# A helical minibinder against the mRNA interferase HigB

HigB is a bacterial toxin that cleaves messenger RNA. The site considered here is a face of its β-sheet and the adjoining loops and helices, where aromatic and aliphatic side chains lie among basic ones.

Target sequence: MHVISKKALQMFWVKHPQAKAPLEAWYRVVSLTGFEHFAAIKQTFNAADYVPPFTVFDVGGNNFRVIAVIHYNRQKLYIRHVFTHADYDRWSQTNRSKKP

Starting binder, 92 residues: QSREELRREYEVLLEVVEEIIADAIADVEDRDEIRRLRRIKRRLKRLLRRVRNEEFRKPLIDEADEALETAESLIEAAELEAEARERRRAAQ

Structure prediction before any mutation:
Amino acid sequence: MHVISKKALQMFWVKHPQAKAPLEAWYRVVSLTGFEHFAAIKQTFNAADYVPPFTVFDVGGNNFRVIAVIHYNRQKLYIRHVFTHADYDRWSQTNRSKKP
Amino acid sequence: QSREELRREYEVLLEVVEEIIADAIADVEDRDEIRRLRRIKRRLKRLLRRVRNEEFRKPLIDEADEALETAESLIEAAELEAEARERRRAAQ
Repeated sequence: MHVISKKALQMFWVKHPQAKAPLEAWYRVVSLTGFEHFAAIKQTFNAADYVPPFTVFDVGGNNFRVIAVIHYNRQKLYIRHVFTHADYDRWSQTNRSKKP
Repeated sequence: QSREELRREYEVLLEVVEEIIADAIADVEDRDEIRRLRRIKRRLKRLLRRVRNEEFRKPLIDEADEALETAESLIEAAELEAEARERRRAAQ
């Protein structure tokens, strides 16, 4: 799956050096795998969650989150945010009222 | 029904990619690259309005796909250039 873009990860781990190894591992798995739907994501990333319209990845145990939008038909993954756990909680609280 | 689902998917894609482009503009220093990113950002914004307000048929879908491919190419070009610079440093 094409990840757009690795720069989003690099910008984050420059500020959070402990994130580099787990984010690089995540990037490698996603780049080498063709996921056809969210259930396939869940098989590889058991802690992944679908918070419409986003797919949320748990990276580096509970330490980091990657927020993505996935276009399965084109095999594209767009990184919208990379958060620490604390920043994700703050962002998530703001977005919880948007549930249908 | 399925047309409406497809419209919603394109609205999300166009909106998210526009936001990614906006963030990329803030971090890019090259003036020509910023100009190209701003141009595609404006096109994505206009396409989003058209997707919301027009009949969602193949010509509009094709325009959206073309704009998404252009945006991806500009983002990927910046990443490839960074990787090429790292390779040249490692080879010295």

The structures and outcomes described here are computed predictions, and none has been checked by measurement.

The binder initially met HigB with its first and third helices. From the first, Val12, Leu13, Val16, Val17 and Ile20 covered a patch formed by the target's Pro53, Val69, His71, Tyr78 and Arg80. From the third, Glu69 and Glu72 paired with the target's Arg74. Each variant was made from, and compared with, the best design so far, called the working design.

## Proline in place of Glu72

Proline at this third-helix position ranked better and was carried forward. Glutamate had formed salt bridges with HigB's Arg74 and Lys76 and a hydrogen bond to Tyr78. Proline kept only the packing against Ile4 and Lys76, while the binder's Glu69 picked up the Lys76 salt bridge. Since proline usually strains a helix and polar contacts were lost, the gain is hard to explain.

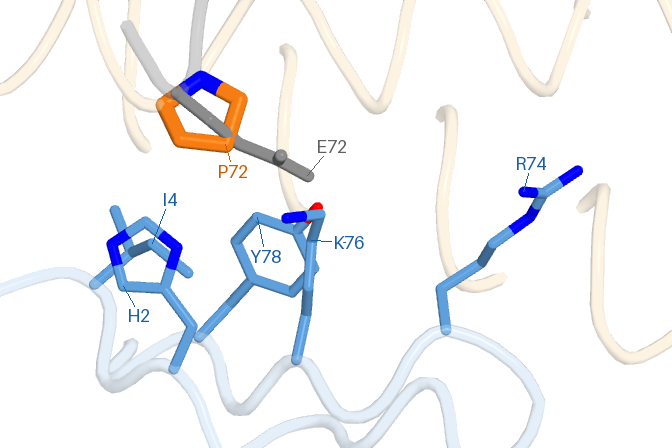
Proline in place of Glu72 near HigB's Ile4, Arg74, Lys76 and Tyr78, with the old side chain gray, the new one orange and target residues blue. Dashes in these pictures mark polar contacts in a single prediction; the discussion ignores those that don't recur across predictions.

## Leucine in place of Ile20

This first-helix mutation ranked worse. Both isomers packed against HigB's Tyr78, and the contacts offer no clear cause, although the binder's Arg8 came close to the like-charged Lys99 of the target.

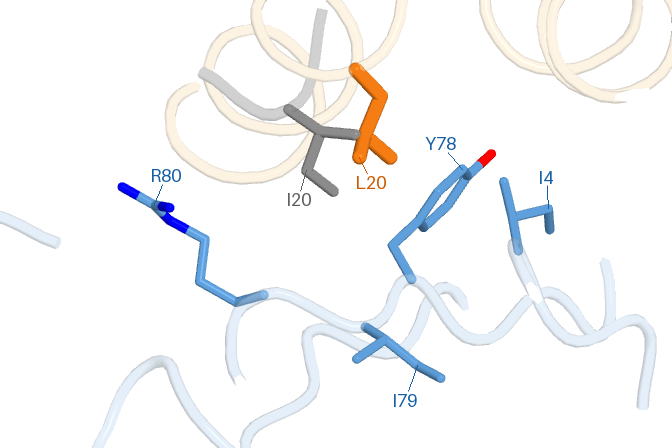
Leucine in place of Ile20, with HigB's Ile4, Tyr78 and Arg80.

## Serine in place of Pro59

With serine here, the variant ranked far worse. Neither residue made steady contact with HigB, so the proline may have mattered to the shape of the binder's own third helix.

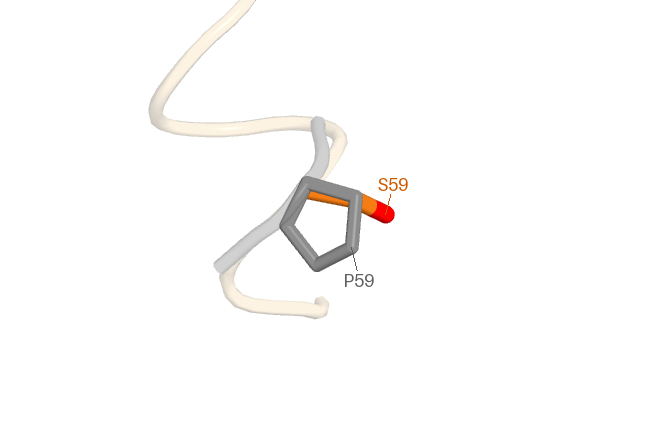
Serine in place of Pro59, with no target residue near enough to draw.

## Isoleucine in place of Val17, asparagine in place of Leu68, glutamine in place of Glu83

Together these mutations ranked worse. Ile17 rested on HigB's Tyr78 as valine had, Asn68 added hydrogen bonds to His71 and Tyr78, and Gln83 bonded to Gln10. The new bonds may not have repaid the cost of taking polar groups out of water, but no single mutation can be blamed.

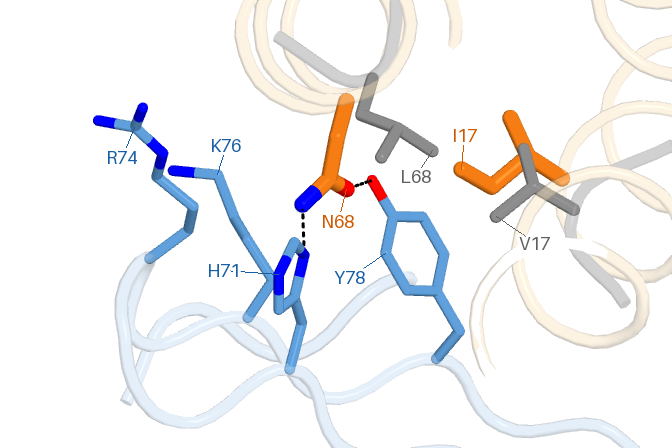
Asparagine in place of Leu68 and isoleucine in place of Val17, near HigB's His71 and Tyr78.

## Serine in place of Leu13, glutamate in place of Asp23, threonine in place of Glu83

This combination ranked better and became the working design. Leu13 had packed against HigB's Val69, His71 and Tyr78; the smaller serine stayed against Tyr78 and hydrogen-bonded to His71. Position 23 lost its salt bridge with Arg80, and Thr83 made no steady contact. The binder shifted, bringing its Arg8 and Glu9 onto the target's Pro53. Serine's hydroxyl plausibly suited the imidazole, though its contribution was not isolated.

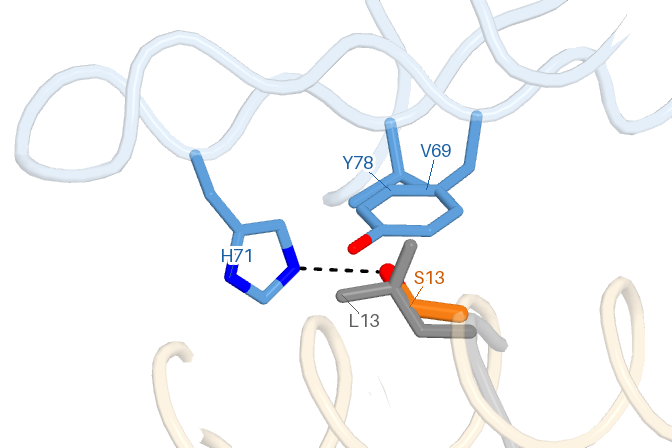
Serine in place of Leu13 beside HigB's Val69, His71 and Tyr78, with the old binder laid onto the new pose.

## Aspartate in place of Glu9, histidine in place of Ile20, threonine in place of Glu23

These first-helix mutations ranked far worse. Glu9 had lain against HigB's Pro53 and Val69, which the shorter aspartate only grazed. His20 gained a hydrogen bond to the backbone of Ile79, and position 23 remained marginal. Lost packing at position 9 is one possible cause.

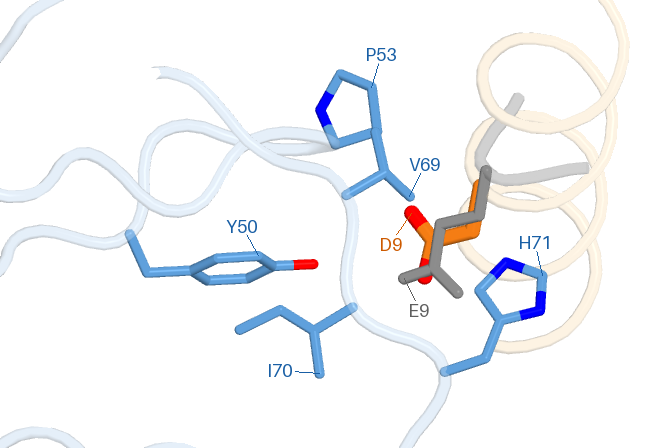
Aspartate in place of Glu9, facing HigB's Pro53, Val69 and His71.

## Aspartate in place of Glu69

Shortening this third-helix acid gave a variant that ranked far worse. Its salt bridge moved from HigB's Lys76 to Arg74, and the pose shifted, drawing the binder's Glu9 off Val69 and Ser13 off Tyr78. With charge unchanged, reach or aspartate's lower helix propensity probably mattered.

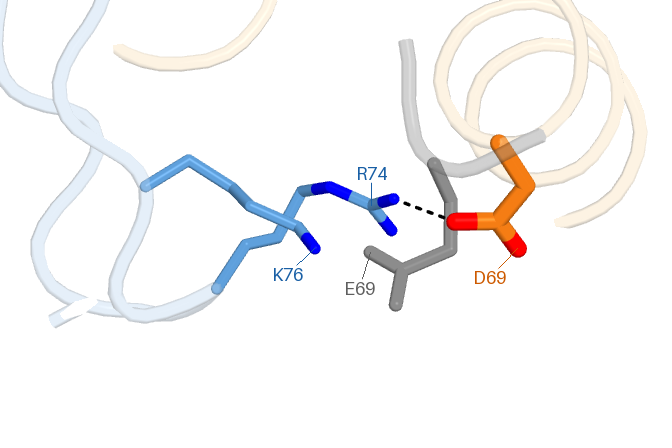
Aspartate in place of Glu69, with HigB's Arg74 and Lys76.

## Isoleucine in place of Leu68

The isoleucine variant ranked worse. Leucine had packed against HigB's Tyr78 and hydrogen-bonded to it through the backbone. Isoleucine lay against Arg74 and Lys76 instead, and the binder's Arg8 and Glu9 left Pro53. Branching close to the backbone may have fitted this spot poorly.

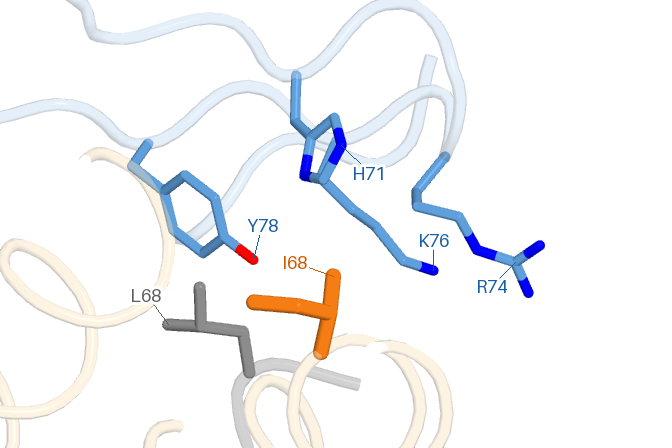
Isoleucine in place of Leu68, among HigB's His71, Arg74, Lys76 and Tyr78.

## Valine in place of Glu9, aspartate in place of Ser13, methionine in place of Pro72

The resulting variant ranked far worse, and no reliable binding arrangement was predicted. The original residues had all touched HigB: Glu9 at Pro53 and Val69, Ser13 at His71 and Tyr78, and Pro72 at Ile4. Burying a charge at position 13 could have been costly, but the cause remained unresolved.

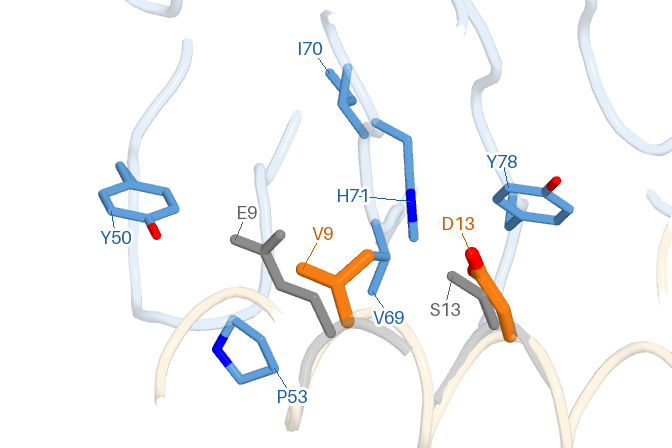
Aspartate in place of Ser13 and valine in place of Glu9, laid onto the earlier pose near HigB's Pro53, Val69, His71 and Tyr78.

## Lysine in place of Glu79

The charge reversal ranked about the same and was not kept. Glutamate had only brushed HigB's Lys7, and lysine found no steady partner, consistent with a peripheral position in this pose.

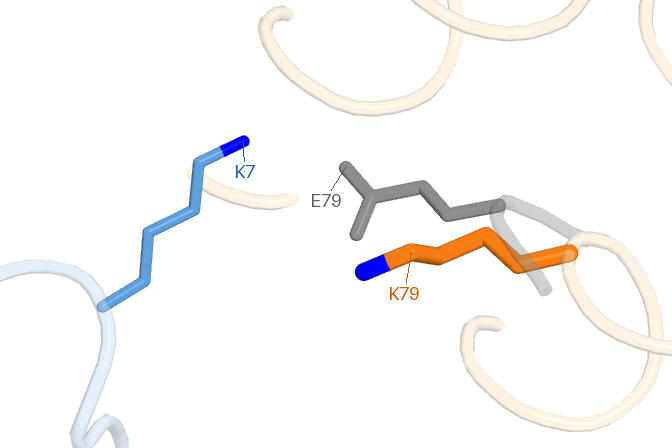
Lysine in place of Glu79, near HigB's Lys7.

## Glutamate in place of Asp65

Lengthening this third-helix acid left the ranking essentially unchanged, and aspartate stayed. Both residues packed against HigB's Arg74 and formed a salt bridge with it, although the binder's Glu69 lost its pairing with Lys76.

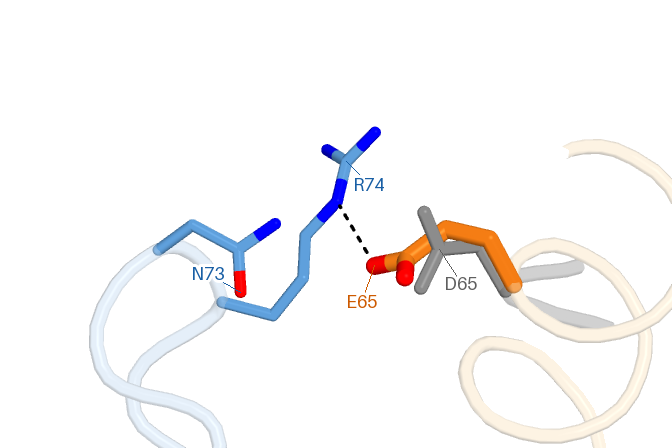
Glutamate in place of Asp65, beside HigB's Asn73 and Arg74.

## Threonine in place of Ser13

Threonine ranked about level with serine, which was retained. It packed against HigB's His71 and Tyr78 without serine's hydrogen bond, and the binder's Glu9 moved from Pro53 toward His71 and Tyr72. The hydrogen bond therefore seemed replaceable.

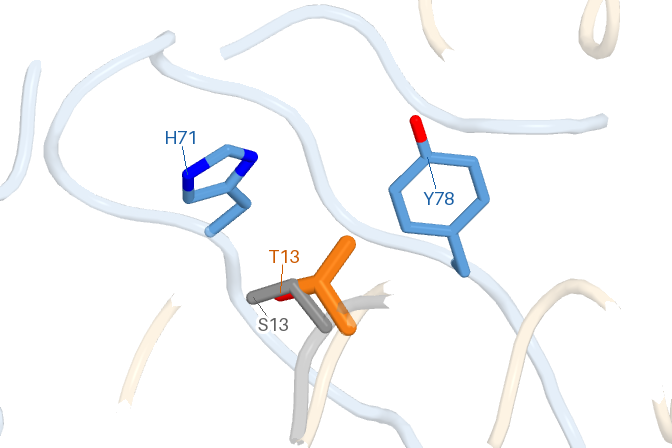
Threonine in place of Ser13 beside HigB's His71 and Tyr78, with the old binder laid onto the new pose.

## Leucine in place of Val12, arginine in place of Glu15, aspartate in place of Glu23

This set ranked worse. Val12 had nestled against HigB's Phe54, Val69 and Arg80, whereas leucine met only Pro53 in a shifted pose. Arg15 gave up glutamate's salt bridge with Arg80, and Asp23 formed one instead. Either the reduced packing or the added positive charge could have contributed.

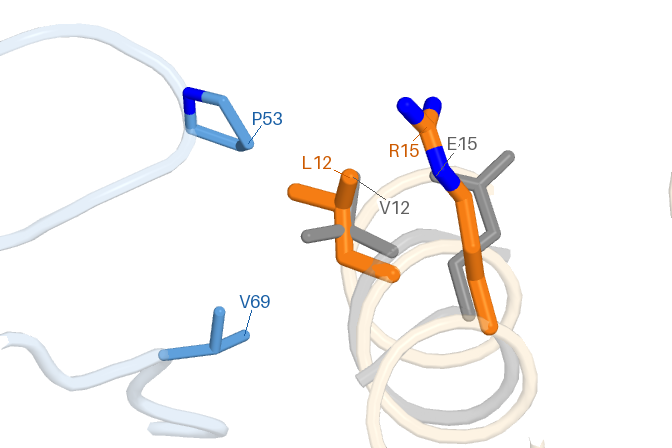
Leucine in place of Val12 and arginine in place of Glu15, with HigB's Pro53 and Val69 and the old binder laid onto the new pose.

## Serine in place of Asp65

Here the variant ranked better and became the working design. Serine gave up the salt bridge with HigB's Arg74 and scarcely touched it. The binder's Ile20 gained packing against Ile4, while Leu68 lost its backbone hydrogen bond to Tyr78. The salt bridge was apparently dispensable, though the contacts did not clearly explain the gain.

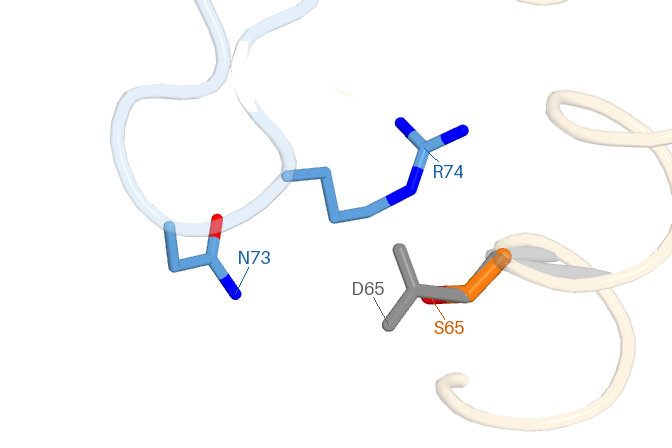
Serine in place of Asp65, beside HigB's Asn73 and Arg74.

## Phenylalanine in place of Val12

On its own, phenylalanine ranked far worse. Like leucine, it exchanged valine's contacts with HigB's Phe54, Val69 and Arg80 for Pro53 alone. The binder moved, and its Ser13 left Tyr78. The ring was probably too large for the space valine had occupied.

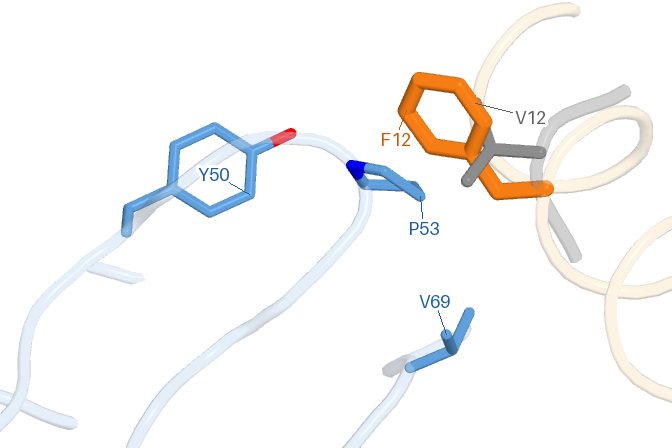
Phenylalanine in place of Val12 near HigB's Tyr50, Pro53 and Val69, with the old binder laid onto the new pose.

## Phenylalanine in place of Val12, serine in place of Ile21, aspartate in place of Pro72

In this company, phenylalanine gave a variant that ranked better and was kept. The ring again lay on HigB's Pro53 in a shifted pose, and position 21 made no steady contact before or after. Where proline had touched only Ile4, Asp72 also formed salt bridges with Arg74 and Lys76 and both packed against and hydrogen-bonded to Tyr78.

These contacts resembled those of the original Glu72, which proline had outranked, so a shorter acid or the altered pose may have suited them better. Asp72 plausibly anchored the new arrangement, but its effect was not separated from that of Ser21.

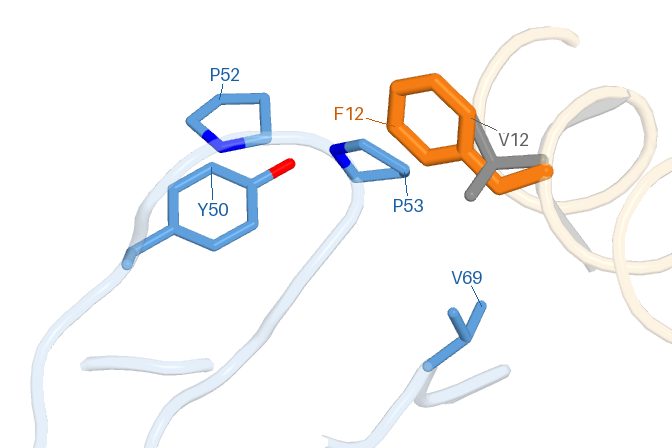
Phenylalanine in place of Val12 near HigB's Tyr50, Pro52, Pro53 and Val69, with the old binder laid onto the new pose.

## The final design

That last variant was the best overall, ranking far better than the starting binder, with a confidently predicted interface. It carried Phe12, Ser13, Ser21, Glu23, Ser65, Asp72 and Thr83 as its mutations.

Final sequence: QSREELRREYEFSLEVVEEISAEAIADVEDRDEIRRLRRIKRRLKRLLRRVRNEEFRKPLIDEASEALETADSLIEAAELEATARERRRAAQ

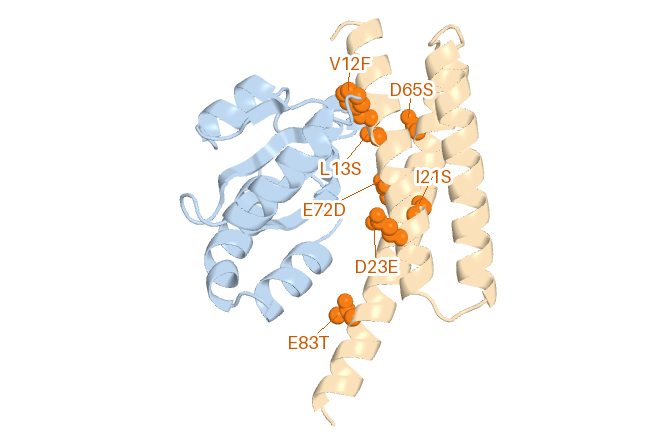
The final complex, with HigB pale blue, the binder pale orange and side chains that differ from the start as orange spheres.

## What HigB wants from a binder

The predictions favored a nonpolar center bordered by acids. The binder's Val16, Val17 and Ile20 covered HigB's Tyr78, with Val16 also reaching Val69 and Arg80. At the target's His71 they favored a small hydroxyl-bearing residue at binder position 13, alongside Glu9 and Tyr10. The binder's Glu69 and Asp72 paired with HigB's Arg74 and Lys76, and its Glu19 and Glu23 with Arg80. Binder position 65 did better with serine than with an acid.

The predictions disfavored shortening the binder's Glu69, swapping Ile20 or Leu68 for their isomers, and putting serine in place of Pro59 outside the interface. Variants that replaced Glu9 also ranked far worse, though always with other mutations present. Extra bulk at position 12 was favored only together with Ser21 and Asp72, and is best avoided in isolation.